# Editing a nanobody against the CRISPR protein Csm2

The target is the CRISPR system Cms protein Csm2 from Chromatiaceae: MDLSRVRFGANLEAQLFNEVAQRCAKTISESNQRCNKPSQLRRFYDELLMWVAKVEQAPERFAEYRPFILMLNAKAAYAKGRDLVDANFVALLNHCLRQAEDAKTLGQVKLFLEAFLGFYKAERPREN

The starting binder is a nanobody (VHH) of 121 residues: EVQLVESGGGLVQPGGSLRLSCAASGFTSILFHAIGWVRRAPGKGEELVAYIISAADKTDYADSVKGRFTISADISKNTAYLQMNSLRVEDTAVYYCAKLSLLFGLGPDHWGQGTLVTVSS

Computed backbone of the complex, before any changes:
Amino acid sequence: MDLSRVRFGANLEAQLFNEVAQRCAKTISESNQRCNKPSQLRRFYDELLMWVAKVEQAPERFAEYRPFILMLNAKAAYAKGRDLVDANFVALLNHCLRQAEDAKTLGQVKLFLEAFLGFYKAERPREN
Amino acid sequence: EVQLVESGGGLVQPGGSLRLSCAASGFTSILFHAIGWVRRAPGKGEELVAYIISAADKTDYADSVKGRFTISADISKNTAYLQMNSLRVEDTAVYYCAKLSLLFGLGPDHWGQGTLVTVSS
């Protein structure tokens, strides 16, 4: 899976939250029909949102929260071992989370995954 | 709980300026969201005039206001602003601050109460 355009930090690509997110959604929706159900991918986003809410309330504590945010990678690897998600989703999540180095980049990652899930629902609209 | 409170509307002559404010309250930081201004004019539908994604340093504008309106944000005050210069009679509308969702293509998922802008001589 090509993740080279999924970049956070300074000078974001104009299509990051549009074409880039949409291509990721299409690729993952097509990679394994037996896993990556929208509800499974949404659970990782929802857990990320709980950490985003903590950072929203106390941005100065980001370094304290970062190890637990990165623990989502371990949870995704576990879900892959149970055939709930595939290697492409695990790679996307890890690529995004390792770039969340402060509150601003966490915000960009959150917004990217939000756009990704919006497009993903459109790719698999009748699945739960 | 997200609350968006608009202020700064009023009566102004054509060619004048106004600055609208949108104060976010509760536990929401505007850093993590797309914030926009939507206006509703008599006899017209809704128009998204500007939005800002502070985490991405991205702003965008409707063609009808480009060069005249500037959206900005002050993260430390959790407030977004719309600077409206060179106002025209057709800018008369109720202006709403909105939290926009990327899940639904920048559709609003929360609205403020609105602030009235009237441009007339």
């Amino acid at each position: 899976m090509d993740l080279s355009r999924v970049r956070f930090g300074a000078n974001l690509e104009a299509q990051l939250f549009n074409e880039v997110a949409q291509r990721c959604a299409k690729t993952i929706s097509e990679s394994n029909q037996r896993c990556n159900k929208p509800s499974q991918l949404r659970r990782f986003y929802d857990e990320l949102l709980m950490w985003v809410a903590k950072v929203e309330q106390a941005p100065e504590r980001f370094a304290e929260y970062r190890p637990f945010i990165l623990m989502l990678n371990a949870k995704a690897a576990y879900a892959k071992g149970r055939d709930l998600v595939d290697a492409n989703f695990v790679a996307l999540l890890n690529h995004c989370l390792r770039q969340a180095e402060d509150a601003k980049t966490l915000g960009q990652v959150k917004l990217f995954l939000e756009a990704f899930l919006g497009f993903y629902k459109a790719e698999r609209p009748r699945e739960n | 709980e997200v609350q968006l409170v608009e202020s700064g509307g009023g009566l102004v002559q054509p060619g004048g300026s106004l600055r609208l404010s949108c104060a976010a309250s509760g536990f929401t930081s505007i850093l993590f969201h797309a914030i926009g201004w939507v206006r509703r004019a008599p006899g017209k539908g809704e128009e998204l005039v500007a939005y800002i994604i502070s985490a991405a340093d991205k702003t965008d504008y409707a063609d009808s206001v480009k060069g005249r309106f500037t959206i900005s944000a002050d993260i430390s005050k959790n407030t977004a602003y719309l600077q409206m210069n060179s106002l025209r009679v057709e800018d008369t509308a109720v202006y709403y601050c909105a939290k926009l969702s990327l899940l639904f293509g920048l559709g609003p998922d929360h609205w403020g109460q609105g602030t009235l802008v009237t441009v007339s001589s």

Every structure and binding outcome here is a computed prediction, with no experimental measurement behind it. Residues are numbered sequentially along each chain, without an antibody numbering scheme.

## The site

The nanobody sits on a mostly helical surface of Csm2. In its CDR1 loop, F32 lies against target V52, V55, E56, L106 and G107, while L31 rests on target A103 and K104. In CDR2, A55 meets target G107 and Q108, A56 reaches the target's loop residues L12 and F17, and D57 forms a salt bridge with target K104. From CDR3, S101, L102 and L103 gather around target E114.

Each mutant carries one edit and is compared with the template, meaning the best design so far. The starting binder is the first template.

## A56M in CDR2

Relative to the template, A56M makes the predicted interaction with the target weaker. The binder's alanine fits against target L12 and F17, whereas the methionine mutant cannot be placed reliably on Csm2. Hydrophobic neighbors might seem to invite a larger hydrophobic side chain, but there may be little room here beyond a methyl group.

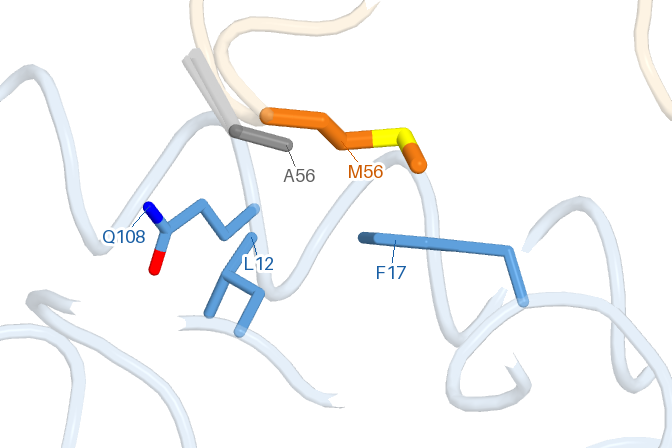
A56M is shown with the old side chain in gray, the new one in orange, and target L12, F17 and Q108 in blue. These views use one predicted model apiece and draw its polar contacts as dashes; the text counts only contacts that most of the models share.

## T28N in CDR1

The T28N variant of the binder roughly keeps its predicted affinity, and the template stays as it is. Threonine and asparagine both only graze target E56, so exchanging these small polar residues plausibly matters little. Elsewhere, binder S101 loses its hydrogen bond to target E114 without an evident net cost.

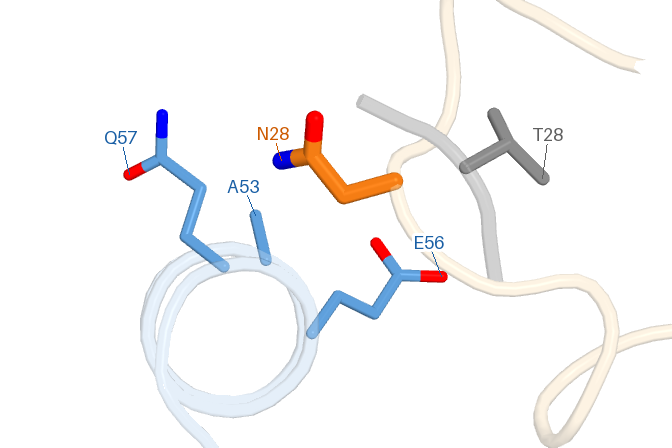
T28N is shown with target A53, E56 and Q57.

## I53L in CDR2

For the binder in complex with the target, I53L is predicted to be a strongly affinity-enhancing change, and this mutant becomes the template. Isoleucine only skims target F17 and L111, while leucine settles against the F17 ring, although binder L102 loses its own contact with that ring.

The two side chains are isomers, which points to shape as the cause. Leucine branches one carbon farther from the backbone and probably presents its methyl groups better to the aromatic surface.

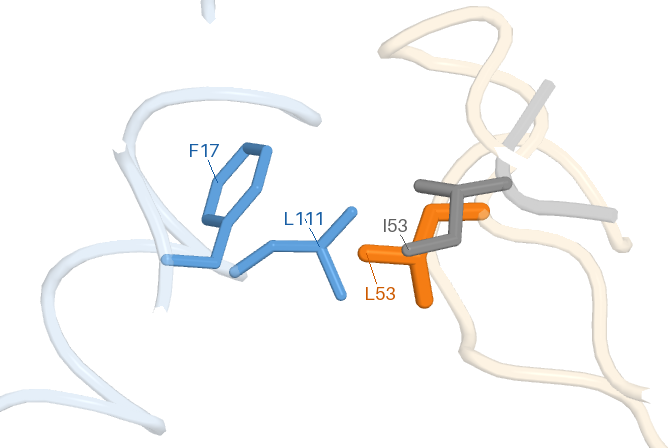
I53L appears beside target F17 and L111.

## S101R in CDR3

Where S101R is made, the binder's computed affinity falls sharply. Serine forms a hydrogen bond with target E114, and the arginine mutant has no dependable bound arrangement. Arginine could in principle pair with the glutamate, but a salt bridge needs suitable geometry, and this long side chain may not fit where serine does.

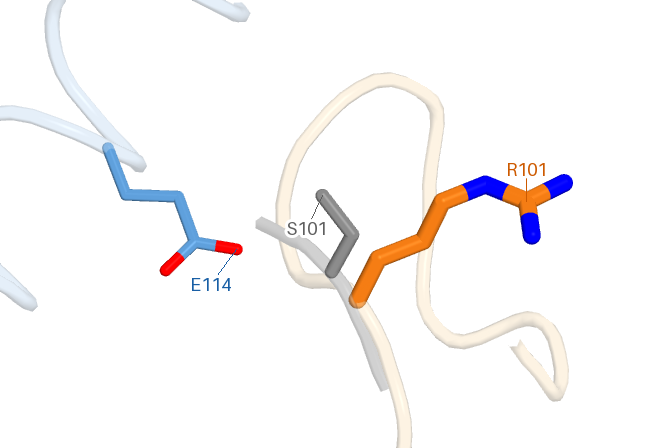
S101R is drawn with target E114.

## L102R in CDR3

Compared with the template, L102R makes the modelled interaction far weaker. The leucine lies against target L111, E114 and A115, and its backbone forms a hydrogen bond with E114. No trustworthy complex emerges with arginine. A likely reason is the cost of putting a charge on a largely nonpolar patch, even with a glutamate nearby.

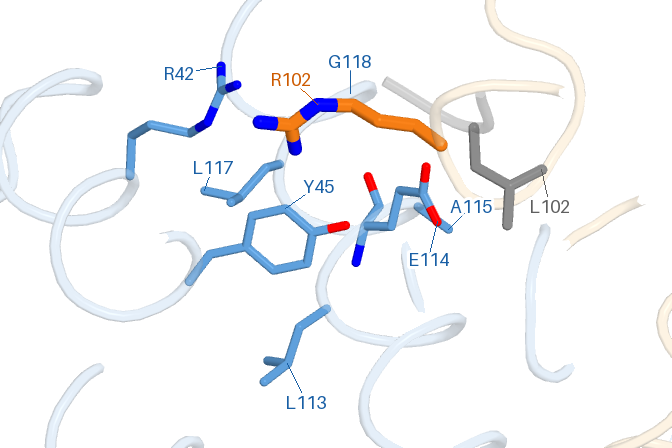
L102R, laid onto the template's pose, is shown with target residues including R42, Y45, E114, A115 and L117.

## L31V in CDR1

The L31V variant loses much of its predicted affinity. Leucine covers target A103 and K104, but valine reaches only K104, and binder A55 also stops packing against target Q108. Valine is still hydrophobic, so the loss seems to come from its shorter reach or different branching.

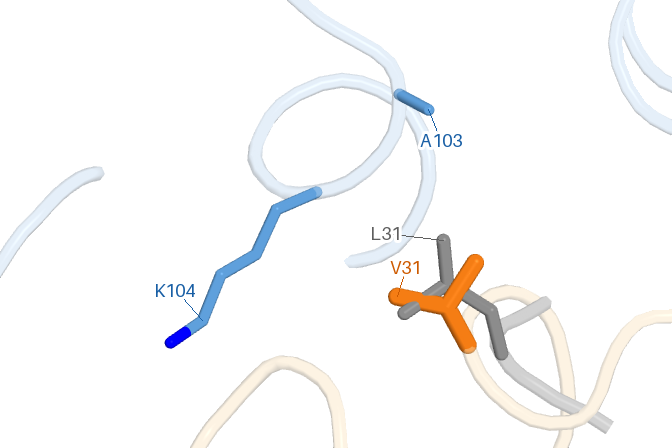
L31V is seen next to target A103 and K104.

## A55V in CDR2

In the modelled complex, A55V is a strongly affinity-reducing change. Alanine nestles against target G107 and Q108, with a backbone hydrogen bond to Q108. The valine mutant's position on the target is uncertain. Glycine lets a partner come very close to a helix, and valine's extra methyl groups may prevent that approach.

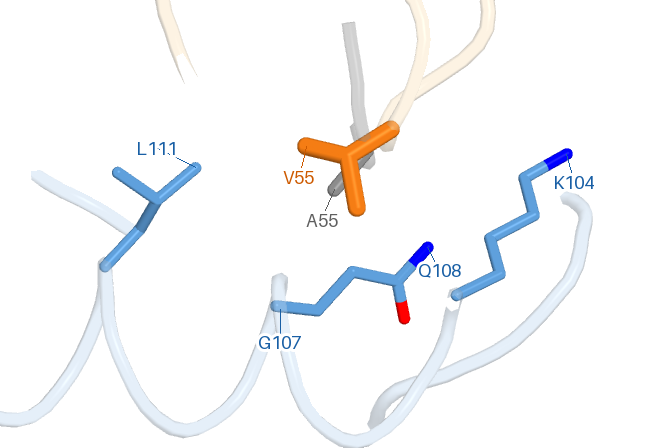
A55V is shown among target K104, G107, Q108 and L111.

## L53R in CDR2

With L53R, the binder's predicted affinity drops steeply. The template's leucine rests on target F17, while arginine yields no reliable binding mode. Arginine can stack on aromatic rings, but the variants at this position suggest a need for a side chain that is both nonpolar and suitably shaped.

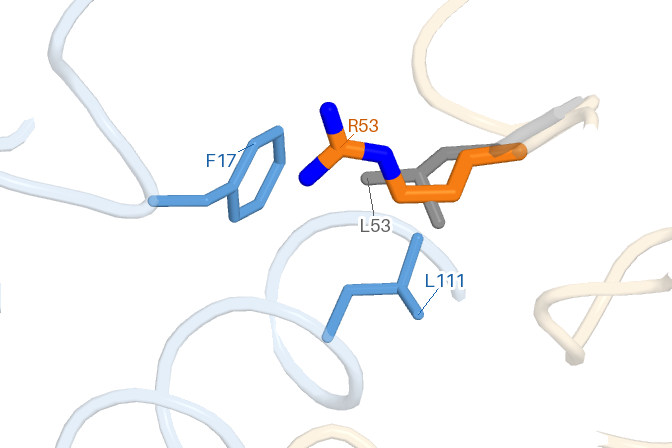
L53R is drawn alongside target F17 and L111.

## F32V in CDR1

Relative to the template, F32V makes the computed interaction much weaker. The phenylalanine spans target V52, V55, E56, A103, L106 and G107. Valine keeps V52, E56 and G107, along with the backbone hydrogen bond to target K110, but lets go of V55, A103 and L106. Binder A55 also loses its packing against target Q108.

The ring appears to fill a hydrophobic hollow between helices that valine is too small to occupy fully.

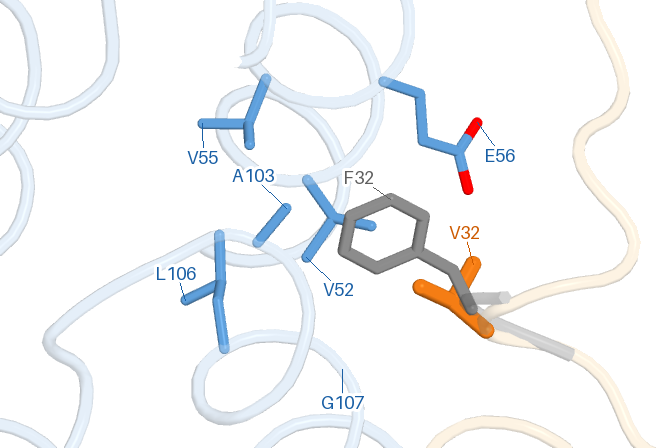
F32V appears with target V52, V55, E56, A103, L106 and G107.

## S101G in CDR3

The S101G variant is predicted to lose a great deal of affinity. Glycine lacks the hydroxyl that bonds to target E114, and the mutant finds no well-defined place on Csm2. That bond alone is an incomplete explanation, since it also disappears in T28N with little effect. Serine may help shape CDR3, with glycine too flexible and arginine too bulky to do the same.

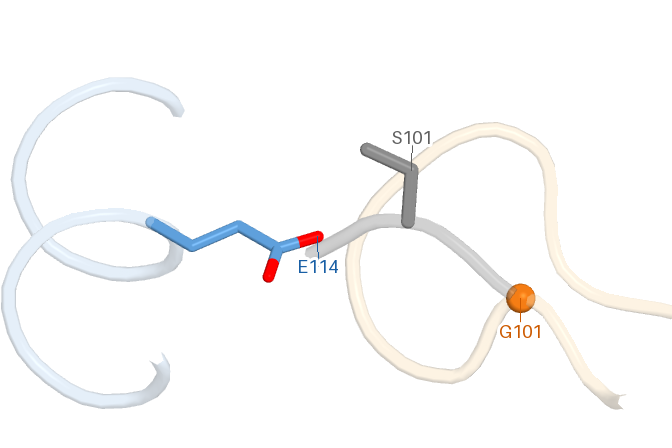
S101G is shown near target E114.

## L103M in CDR3

For the bound nanobody, L103M is an affinity-enhancing change in the prediction, and it joins I53L in the template. Leucine at this stage touches target E114 and L117. Methionine keeps both and extends to target R42, Y45 and G118, while binder L102 regains its contact with target F17.

The longer, unbranched side chain can probably follow the surface across to a neighboring helix that leucine does not reach.

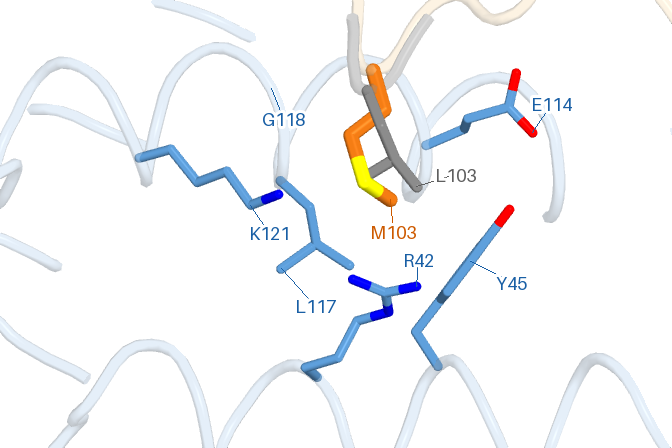
L103M is drawn with target R42, Y45, E114, L117, G118 and K121.

## L102K in CDR3

Where L102K is made, the expected affinity plunges. Leucine now contacts target F17, L111, E114 and A115, and the lysine mutant gives no credible bound structure. Lysine and arginine fare alike here, which supports the inference that covering this nonpolar patch is worth more than offering E114 a positive charge.

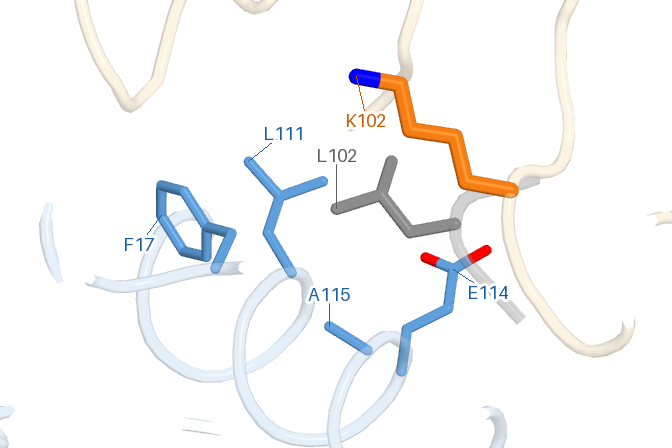
L102K is seen with target F17, L111, E114 and A115.

## A56I in CDR2

Against the template, A56I makes the predicted interaction far weaker. Alanine sits against target F17, and with isoleucine the complex is too uncertain for its contacts to be read. Both flexible methionine and branched isoleucine do worse than alanine, so limited space is the simplest interpretation.

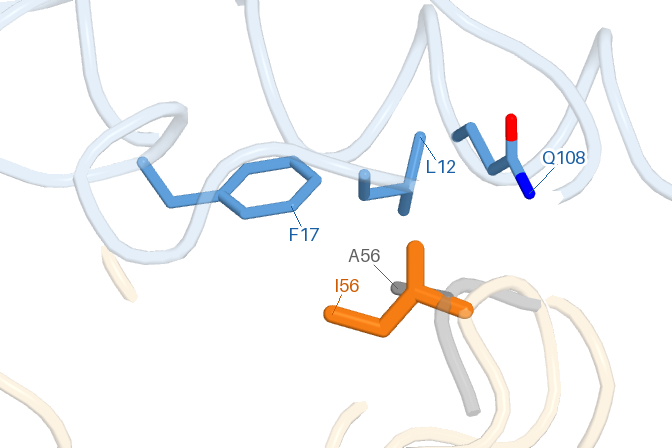
A56I appears next to target L12, F17 and Q108.

## L100A in CDR3

The L100A variant suffers a large loss of computed affinity. The leucine makes only glancing contact with target E114, yet the alanine mutant has no reliable placement. Contacts with the target do not explain this result. One possibility is that L100 supports the conformation of CDR3 from within the nanobody.

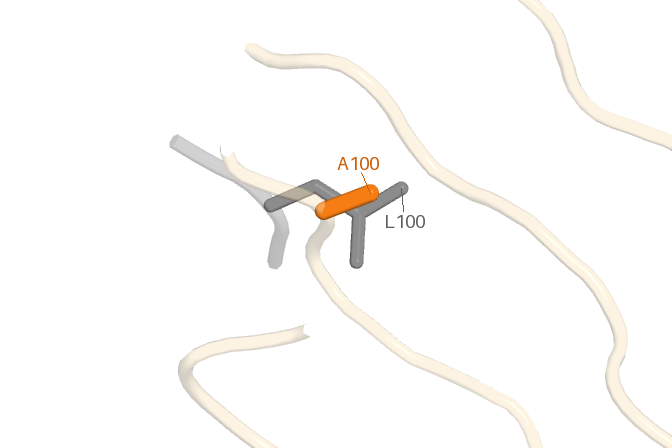
L100A is shown with no target residue close enough to be drawn.

## L31D in CDR1

For the binder on its target, L31D is predicted to be a severely affinity-reducing change. Leucine lies across target A103 and K104, whereas aspartate hardly reaches K104 and forms no salt bridge with it. Packing is also lost between binder S29 and target E56, binder F32 and target V55, and binder A55 and target G107.

Taken with L31V, this suggests that leucine's nonpolar reach helps seat the neighboring residues as well.

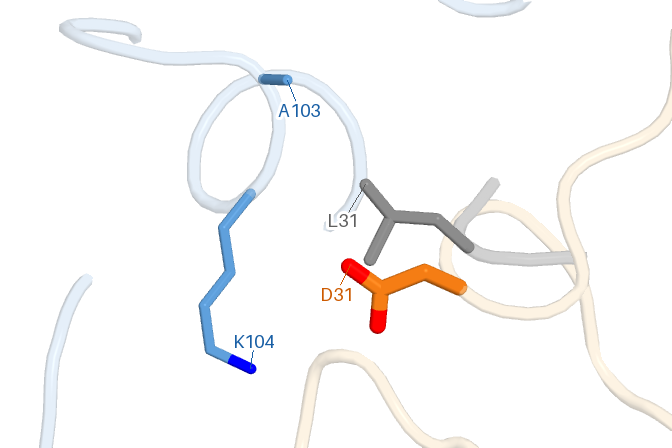
L31D is drawn beside target A103 and K104.

## S29Y in CDR1

Where S29Y is made, the binder's predicted affinity climbs, and the edit is carried forward with I53L and L103M. Serine touches target E56 and makes a backbone hydrogen bond to it. Tyrosine keeps the packing but loses that bond.

The new contacts arise elsewhere. Binder T28 forms a hydrogen bond to the backbone of target E56 and rests on target P59, and binder L53 now meets target L111. The tyrosine may therefore help indirectly, by changing how the loops sit.

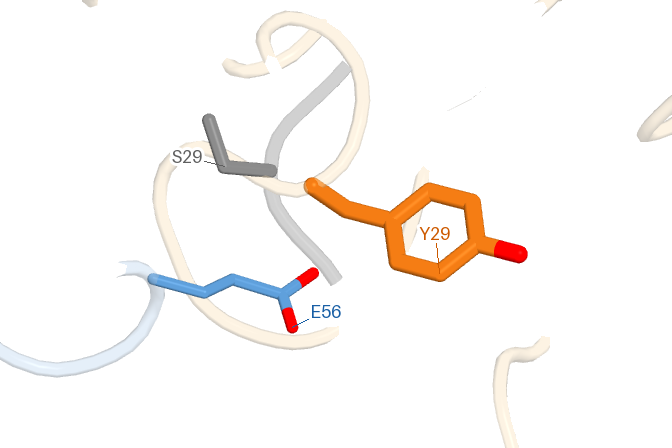
S29Y is shown with target E56.

## H33N in CDR1

Relative to the template, H33N makes the modelled interaction neither clearly stronger nor weaker, so it is not carried forward. The histidine, which bonds to target E56 in the starting design, has target K110 as its hydrogen-bond partner in this template. Asparagine preserves that bond, which may be why it serves about as well, although binder L53 loses its contact with target L111.

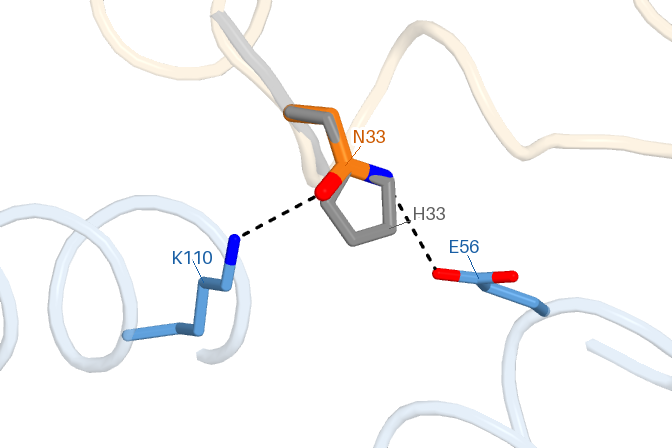
H33N appears with target E56 and K110.

## H33K in CDR1

The H33K variant loses predicted affinity, and the template keeps its histidine. Lysine trades the hydrogen bond to target K110 for a salt bridge with target E56, but this puts its positive charge close to that of K110. The contact between binder L53 and target L111 is lost too. Because H33N tolerates that same loss, charge repulsion and the missing hydrogen bond are the likelier causes.

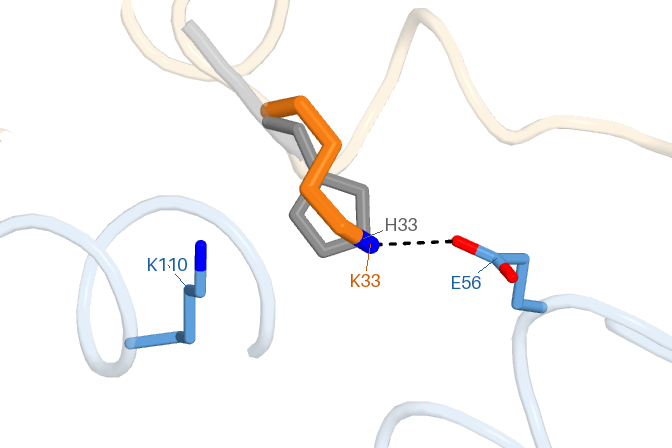
H33K is drawn with target E56 and K110.

## The resulting design

The best design combines S29Y, I53L and L103M, one edit in each CDR. It is predicted to bind far better than the starting nanobody, and its interface is modelled with confidence.

Its sequence is: EVQLVESGGGLVQPGGSLRLSCAASGFTYILFHAIGWVRRAPGKGEELVAYILSAADKTDYADSVKGRFTISADISKNTAYLQMNSLRVEDTAVYYCAKLSLMFGLGPDHWGQGTLVTVSS

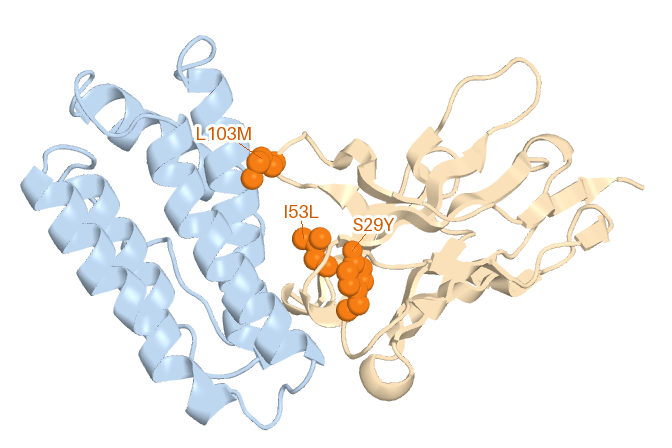
The whole final complex is shown with the target in pale blue, the binder in pale orange, and the side chains changed by S29Y, I53L and L103M as orange spheres.

## What Csm2 wants from a binder

The predictions favor hydrophobic side chains closely matched to the surface. Binder F32 supplies a large ring between helices, and L31 supplies the reach to target A103. Leucines at binder positions 53 and 102 cover target F17 and L111, while methionine at 103 extends to target R42 and Y45. Tyrosine is favored over serine at binder position 29, perhaps for its effect on neighboring contacts.

Other binder positions do best with small residues, namely alanine at 55 and 56 and serine at 101. L100 is worth keeping despite its minimal contact with Csm2. Position 33 suits a neutral hydrogen-bonding partner for target K110, either histidine or asparagine, and position 28 tolerates asparagine, at least in the starting design. The salt bridge from binder D57 to target K104 remains in the final design, though no mutant tests its value.

The predictions argue against enlarging the CDR2 alanines, shrinking L31, F32 or L100, and putting glycine at 101. They also disfavor every charged side chain tried, at binder positions 31, 33, 53, 101 and 102, even where the target offers an opposite charge nearby.